The target is S-adenosyl-L-methionine hydrolase from Colwellvirinae, possibly a single domain of it.

Target sequence: MKATIIFASAFRATNTEVENAHNSIIASQKLGALVNAPVQTCVGSWKEEGEEKASTELTFVAPVALKNIQAVADLFIKEYNQDAVLAVNPVDMSAHLINSDGSIVEIGTFQTISEEEAKASECYTYWQGKYWLAK

Starting nanobody, numbered sequentially along its chain: QVQLQESGGGLVQAGGSLRLSCAASGYIDEDYALAWYRQAPGKEREFVAAITWELEPYYADSVKGRFTISRDNAKNTVYLQMNSLKPEDTAVYYCAARDVEVLSFELYWGQGTQVTVSS

Computed backbone of the complex, before any changes:
């Protein structure tokens, strides 16, 4: 496999809407420079540490060469204070979280789910007209 | 477009073996991974195995050591050798293809072939 598909956001629930929009514009430019590949956007839902409910956020999707994974993770985790980024292997759809503490945790297989399941889980990705979750 | 045709399904006793084949037609190139998925009655379709153009295999944990995926790039054909079959392996097996170099998780699907493992 030549690349991993990274899903990441520059949103924080504690930021204003203007801050989240601005951060997203700048993060998109930095991500594009790091990956030298197409960057898409989708919608993510995440429950940030310390929050009572999940929030909806603009999420970037990009193919990332193995040598660049840590740099992309550091961009979002360190510069945009994110708890994790999601890494998906497009060959077998296996999914891992790259966490802010440096751990890499397998979280299952990235797969489509029903809208009802997405709402119940509070953590999901809405992309290409479908709901997705690693489980 | 890509078209996929599975063959090799059937009825087999537990502990037995089957070999599935899937012929791919259309424009398959080095960017495509070929895969097998399965769907048991009342369950969601689940990943079984995949293989890249470079012949790197990937397996679901439930089949590791029992199933072997292989690929003949000259024939655009993917195979699944299934050994030590269990009743839990009973499902419709689907061949699938995915371009792994584009930002799309869409799969081309075959029609499926039934595998039934009797106890």
């Amino acid at each position: 496999m030549k690349a991993t598909i990274i899903f990441a956001s520059a949103f924080r629930a504690t930021n204003t809407e203007v801050e989240n929009a601005h951060n997203s514009i700048i993060a998109s430019q930095k991500l594009g420079a790091l990956v030298n590949a197409p960057v898409q956007t989708c919608v993510g839902s995440w429950k940030e540490e310390g929050e009572e409910k999940a929030s909806t956020e603009l999420t970037f999707v990009a193919p990332v060469a193995l040598k660049n994974i840590q740099a992309v993770a550091d961009l979002f985790i360190k510069e945009y204070n994110q708890d994790a980024v999601l890494a998906v292997n497009p060959v077998d759809m296996s999914a891992h979280l790259i966490n802010s503490d440096g751990s890499i945790v397998e979280i299952g297989t990235f797969q489509t789910i029903s809208e009802e399941e997405a709402k119940a889980s509070e953590c999901y990705t809405y992309w290409q007209g479908k709901y997705w979750l690693a489980k | 477009q890509v078209q996929l045709q599975e063959s090799g399904g059937g009825l087999v006793q537990a502990g037995g073996s089957l070999r599935l084949s899937c012929a791919a037609s259309g424009y398959i190139d080095e960017d495509y991974a070929l895969a097998w998925y399965r769907q048991a009655p009342g369950k969601e379709r689940e990943f079984v195995a995949a293989i890249t153009w470079e012949l790197e295999p990937y397996y679901a944990d439930s089949v590791k050591g029992r199933f072997t995926i292989s690929r003949d790039n000259a024939k655009n054909t993917v195979y699944l050798q299934m050994n030590s079959l269990k009743p839990e392996d009973t499902a419709v097996y689907y061949c699938a293809a995915r371009d792994v170099e584009v930002l799309s998780f869409e799969l081309y699907w075959g029609q499926g072939t039934q595998v039934t493992v009797s106890s």

All structures and binding outcomes here are computed predictions; none comes from an experiment.

## Design 1: V102T and F105L

In the binder's CDR3 loop, Val102 makes no stable contact, while Phe105 sits among the target's Ile5, Phe7, Met93, Phe110, Trp127 and Trp132. How does the V102T/F105L variant bind compared with the starting nanobody, our first reference?

Result: It is predicted to bind more tightly and becomes the reference. Thr102 makes no stable contact either, and Leu105 keeps the same partners except Phe7 and Phe110. Leucine may fit this hydrophobic pocket more comfortably, though neither substitution is tested alone.

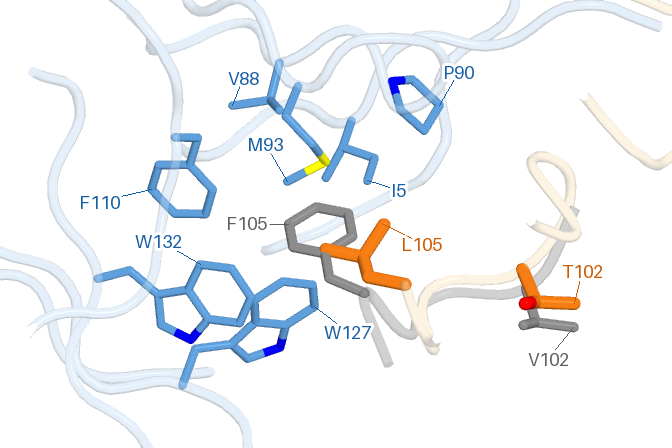
F105L and V102T, with old side chains gray, new ones orange, and target residues including Met93, Trp127 and Trp132 blue. Here and below, any dashes link polar atoms that lie close in one sampled model; only those that persist from model to model count as bonds in the text.

## Design 2: A50W

The binder's Ala50, in CDR2, rests against the target's Val91. After A50W, does the nanobody bind more or less avidly?

Result: Far less avidly, the prediction suggests, and no reliable bound arrangement emerges. A space that suits alanine's methyl group probably cannot hold tryptophan's two rings.

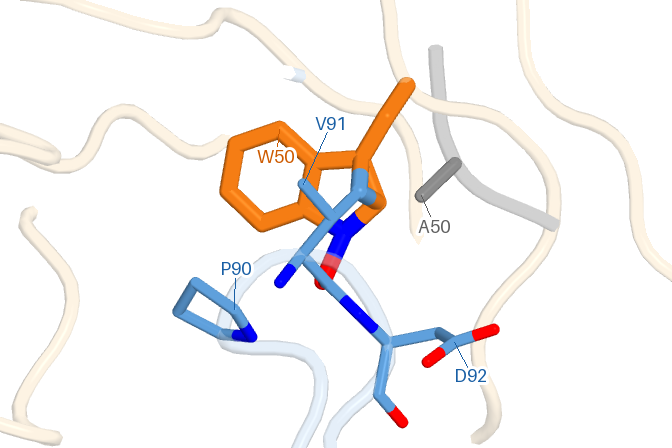
A50W beside the target's Pro90, Val91 and Asp92.

## Design 3: Y58W, L103S and L105F

The binder's Tyr58, in CDR2, covers the target's Val91 and Asp92. In CDR3, Leu103 touches the target's Ile5, Gln40, Pro63 and Trp127, and Leu105 occupies the pocket. Should we worry that Y58W, L103S and L105F might wreck binding?

Result: Yes, binding is predicted to worsen greatly, and the binder's placement becomes uncertain. Larger rings may crowd the interface while serine gives up nonpolar contact, but these effects cannot be separated.

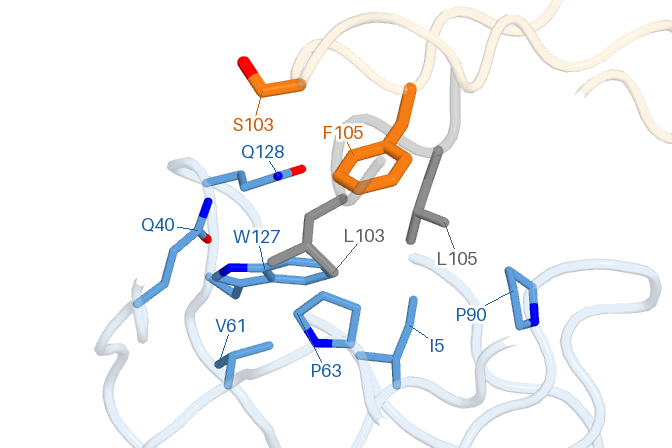
L105F and L103S overlaid on the reference pose, near the target's Ile5, Pro63 and Trp127.

## Design 4: E56Q, Y58R and L105I

Glu56 in CDR2 has no consistent partner, while the binder's Tyr58 meets the target's Val91 and Asp92, and its Leu105 sits in the pocket. True or false: the E56Q/Y58R/L105I variant binds less tightly than the reference?

Result: True, predicted binding is much weaker, with no dependable model of the complex. Losing tyrosine's flat ring could hurt, as could isoleucine's branching close to the backbone.

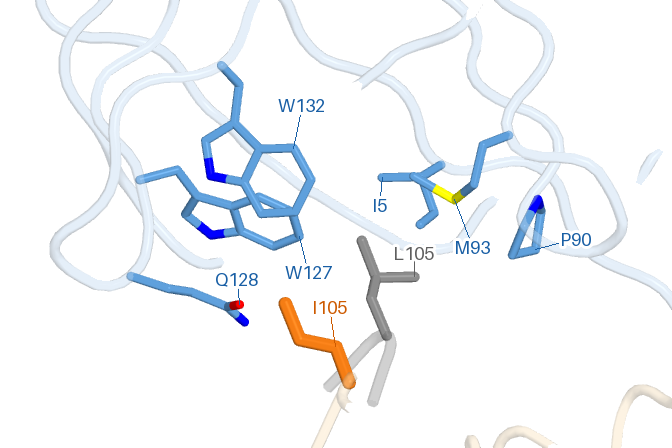
L105I overlaid on the reference pose, among the target's Met93, Trp127 and Trp132.

## Design 5: Y58D

Here only the binder's Tyr58 changes, where it lies over the target's Val91 and Asp92. How does the Y58D variant compare with the reference?

Result: It is expected to bind far more weakly and cannot be placed reliably. Aspartate removes the ring and brings negative charge near the target's Asp92, both plausible costs.

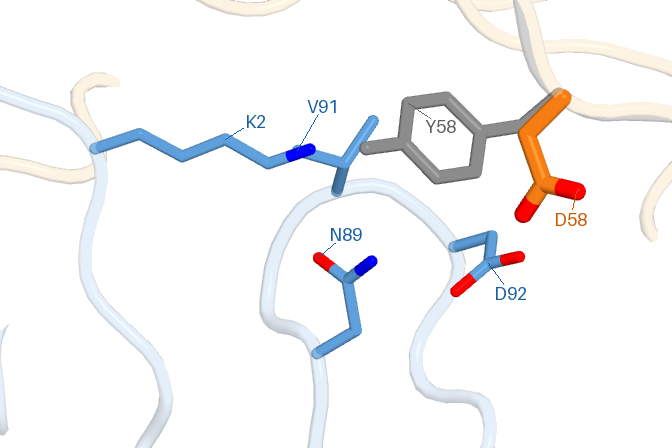
Y58D overlaid on the reference pose, by the target's Asn89, Val91 and Asp92.

## Design 6: S104T and L105I

In CDR3, Ser104 grazes the target's Gln128, and Leu105 contacts the target's Ile5, Met93, Trp127 and Trp132. After S104T and L105I, is binding more or less avid?

Result: Less avid, according to the calculation, which leaves the new contacts uncertain. Two adjacent side chains that branch near the backbone may restrict how the loop enters the pocket.

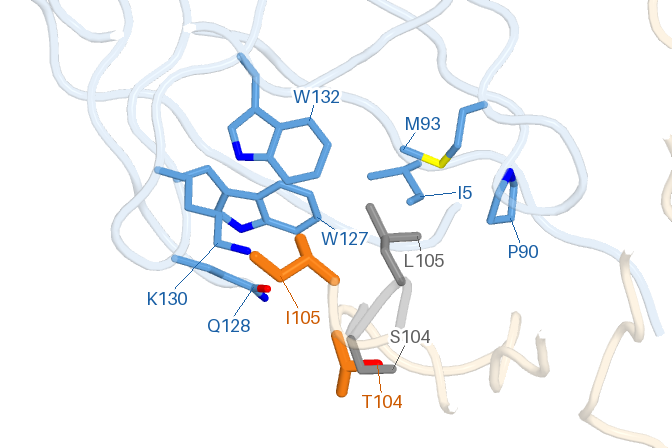
L105I and S104T with the target's Met93, Trp127, Gln128 and Trp132.

## Design 7: S104D

The binder's Ser104, in only glancing contact with the target's Gln128, becomes a negatively charged aspartate. Is there reason to fear that S104D spoils binding?

Result: No, it is predicted to enhance binding, and this design becomes the reference. Asp104 has no lasting partner on the target, so direct contacts do not explain the gain.

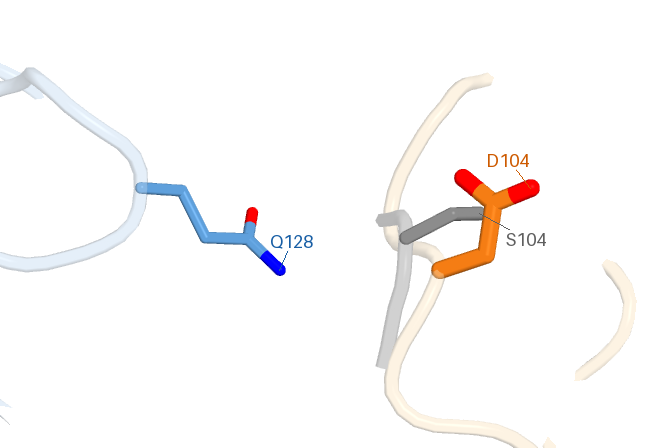
S104D near the target's Gln128.

## Design 8: A33L, Y58R and L103D

The binder's Ala33, in CDR1, and Tyr58 both touch the target's Val91. Its Leu103 lies against the target's Ile5, Gln40, Val61, Ala62 and Pro63. True or false: A33L, Y58R and L103D together loosen binding?

Result: True, computed binding falls sharply, and no trustworthy pose is found. Disturbed packing around the target's Val91 and a short, charged side chain on a largely nonpolar patch are both possible causes.

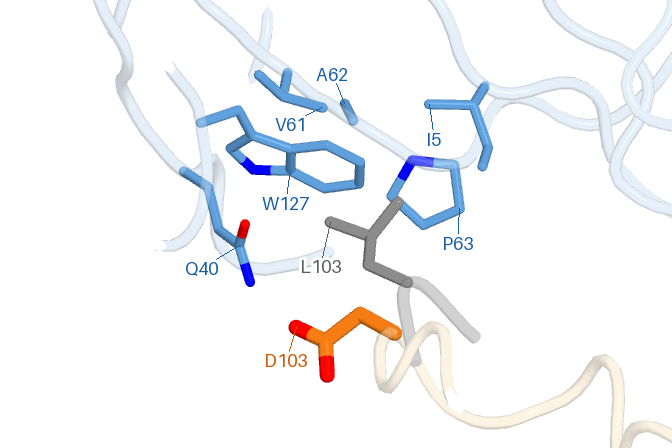
L103D overlaid on the reference pose, with the target's Ile5, Gln40, Val61 and Pro63.

## Design 9: E106D

Glu106 in CDR3 pairs with the target's Lys130 in the starting complex but has no stable partner in the reference. How does the E106D variant bind by comparison?

Result: It is predicted to bind about as the reference does, so the substitution is not kept here. Asp106 also lacks a partner, and shortening an unengaged acid probably changes little.

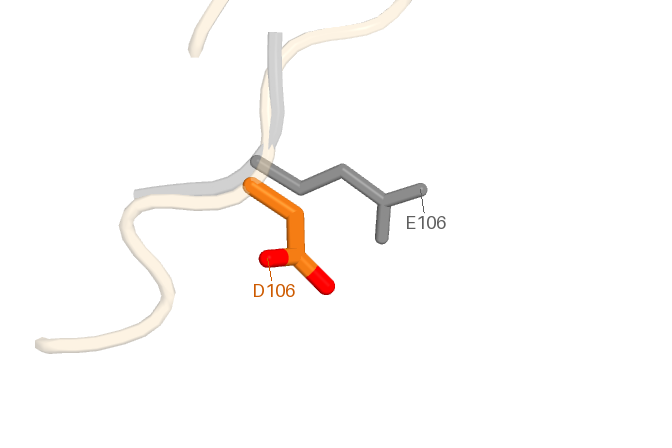
E106D, with no target residue close enough to be drawn.

## Design 10: E54D and L105F

Glu54 in CDR2 brushes the target's Lys2, and the binder's Leu105 nestles against the target's Ile5, Met93, Trp127 and Trp132. After E54D and L105F, does the nanobody bind more or less avidly?

Result: Much less avidly, in the model. Asp54 holds no contact, while Phe105 regains the target's Phe7 and Phe110. Together with design 1, this suggests that leucine suits the pocket better despite touching less of it, although E54D may share the blame.

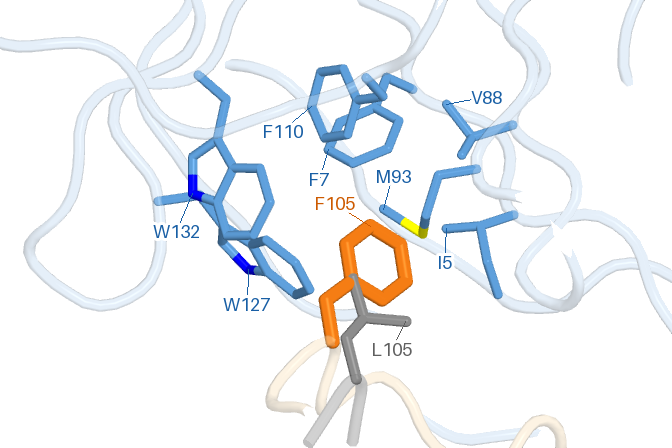
L105F among the target's Ile5, Phe7, Met93, Phe110, Trp127 and Trp132.

## Design 11: T52I, R98Q and E101Y

Thr52 in CDR2 touches the target's Val91. In CDR3, Arg98 hydrogen-bonds to the target's Pro90 backbone and leans on its Met93, while Glu101 lies against the target's Lys2. Should T52I, R98Q and E101Y worry us?

Result: Yes, binding is expected to suffer badly, and the binder has no convincing placement. Glutamine may be too short to keep arginine's hydrogen bond, though added bulk at the other two positions could also matter.

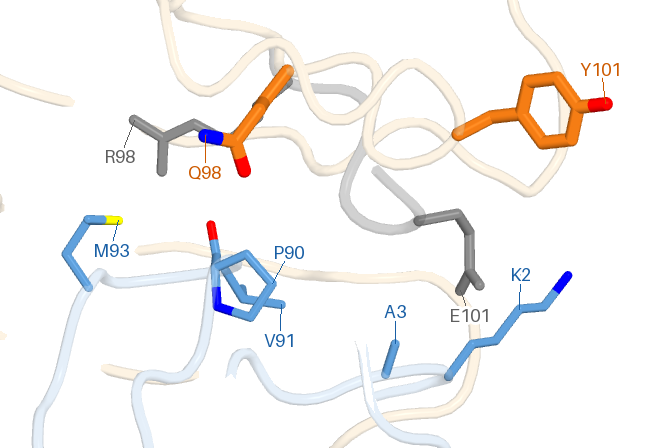
E101Y and R98Q overlaid on the reference pose, near the target's Lys2, Pro90 and Met93.

## Design 12: D99N, L103E and E106D

In CDR3, Asp99 and Glu106 lack stable contacts. Leu103 covers the target's Ile5, Gln40, Val61, Ala62 and Pro63, and its backbone hydrogen-bonds to the target's Gln128. True or false: the D99N/L103E/E106D variant binds less tightly than the reference?

Result: False; it is predicted to bind far more tightly and becomes the reference. The binder's Glu103 lies along the target's Gln40, Val61, Pro63 and Trp127, with a backbone hydrogen bond to Trp127. Elsewhere in CDR3, Asn99 stays unengaged, Asp106 forms a salt bridge with the target's Lys130, and Asp104 hydrogen-bonds to the target's Gln128. The binder's Leu105 trades the target's Ile5 for Phe110, and its Arg98 adds packing against the target's Pro90.

The loop seems to settle differently, with glutamate's methylene groups perhaps preserving some of leucine's packing. E106D alone is neutral, so the gain probably requires at least one of the other substitutions.

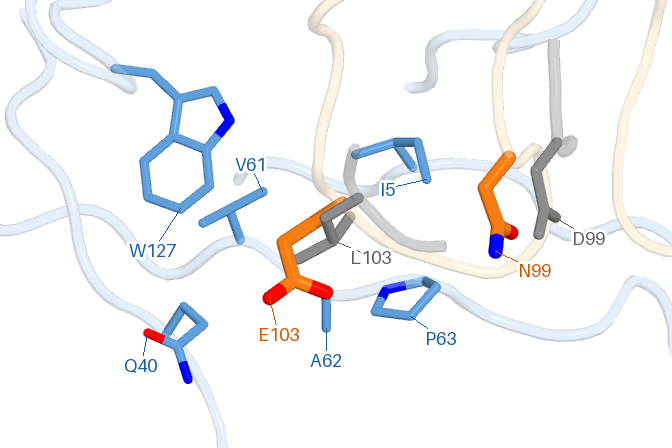
L103E and D99N with the target's Gln40, Val61, Pro63 and Trp127.

## Design 13: A33M, Y58K and D104T

The binder's Ala33 now only skims the target's Val91, its Tyr58 still covers the target's Val91 and Asp92, and its Asp104 bonds to the target's Gln128. How does the A33M/Y58K/D104T variant compare with the reference?

Result: Modelled binding is far weaker, with no well-defined complex. Every design that replaces Tyr58 fares badly, which makes Y58K a suspect without clearing the other substitutions.

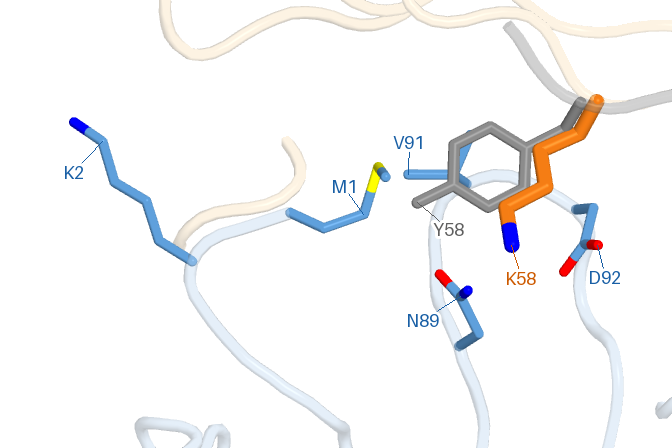
Y58K near the target's Lys2, Val91 and Asp92.

## Design 14: T102V, E103R and D104S

The binder's Thr102 lightly touches the target's Ile5 and Pro63. Its Glu103 meets the target's Gln40, Val61, Pro63 and Trp127, and its Asp104 bonds to the target's Gln128. After T102V, E103R and D104S, is binding more or less avid?

Result: Far less avid, the prediction indicates, and the binder shifts. Its Arg103 and Ser104 hold no stable contacts, and its Leu105 loses the target's Met93, Phe110 and Trp127. The binder's Val102 now reaches the target's Met1, Ala3 and Ala65, and its framework Glu44 finds the target's Thr112 and Ile113. These contacts apparently cannot compensate for a loop dislodged, perhaps, by the change in charge.

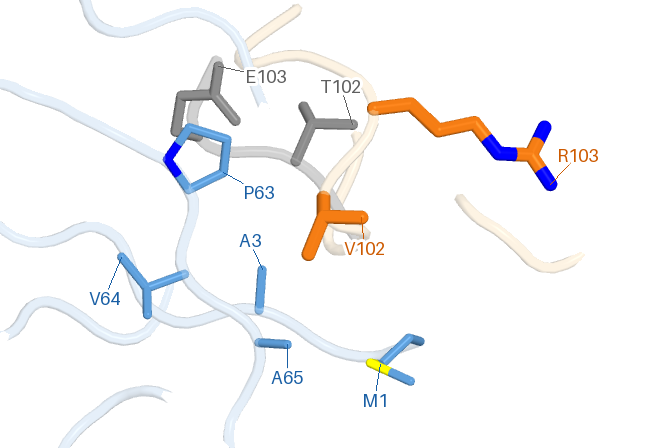
T102V and E103R, with the reference binder overlaid on the variant's pose, near the target's Met1, Ala3 and Ala65.

## Design 15: D104S

The binder's Asp104, hydrogen-bonded to the target's Gln128, returns to serine with nothing else changed. Should we be concerned about D104S?

Result: Yes, binding is predicted to worsen greatly. Ser104 keeps the hydrogen bond, but the binder's Glu103 loses the target's Pro63, and its Asp106 loses the salt bridge to the target's Lys130. As design 7 also suggests, aspartate may help indirectly, through its charge or the shape of the loop.

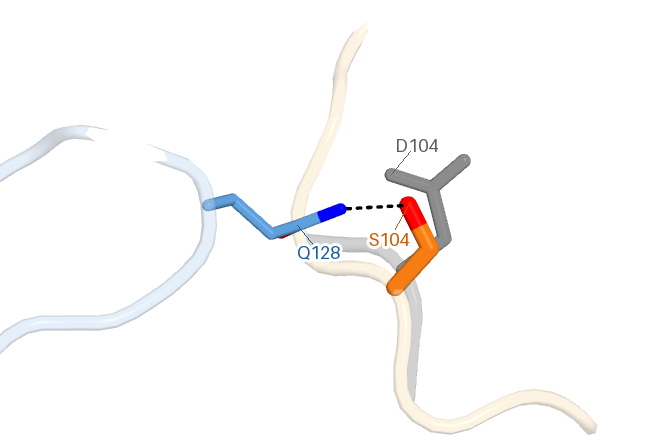
D104S beside the target's Gln128.

## What this target wants

Design 12 has the best predicted binding, far ahead of the starting nanobody, and a confidently modelled interface. It carries D99N, V102T, L103E, S104D, F105L and E106D.

Final sequence: QVQLQESGGGLVQAGGSLRLSCAASGYIDEDYALAWYRQAPGKEREFVAAITWELEPYYADSVKGRFTISRDNAKNTVYLQMNSLKPEDTAVYYCAARNVETEDLDLYWGQGTQVTVSS

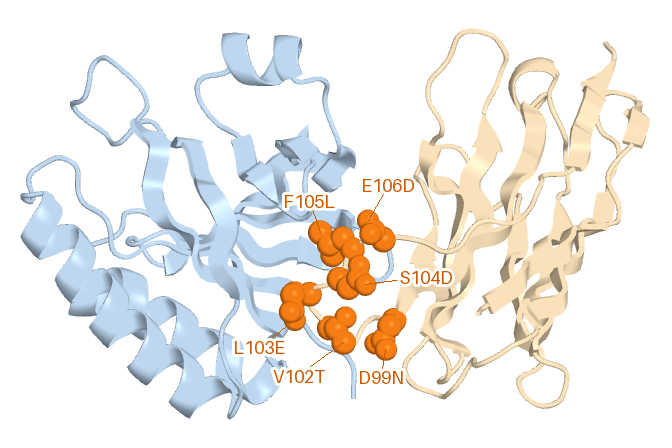
The final complex, with the target pale blue, the binder pale orange, and side chains that differ from the start as orange spheres.

Around the target's Pro90, Val91 and Asp92, the predictions favor keeping the binder's small Ala50 and aromatic Tyr58, each supported by a single substitution. The binder's Thr52, Arg98 and Val100 complete this patch, and its Glu56 and Glu101 engage the target's Lys2, though none of these is tested alone.

In CDR3, the predictions favor Leu105 in the pocket formed by the target's Met93, Phe110, Trp127 and Trp132, flanked by the binder's acidic Glu103, Asp104 and Asp106. These acids meet the target's Val61 and Pro63 patch, Gln128 and Lys130, respectively, and Asp104 has the clearest individual support.

The predictions argue against bulk at binder position 50, replacing Tyr58, and giving up Asp104. More tentatively, since these appear only in combinations, they disfavor phenylalanine or isoleucine at 105 and serine, aspartate or arginine at 103.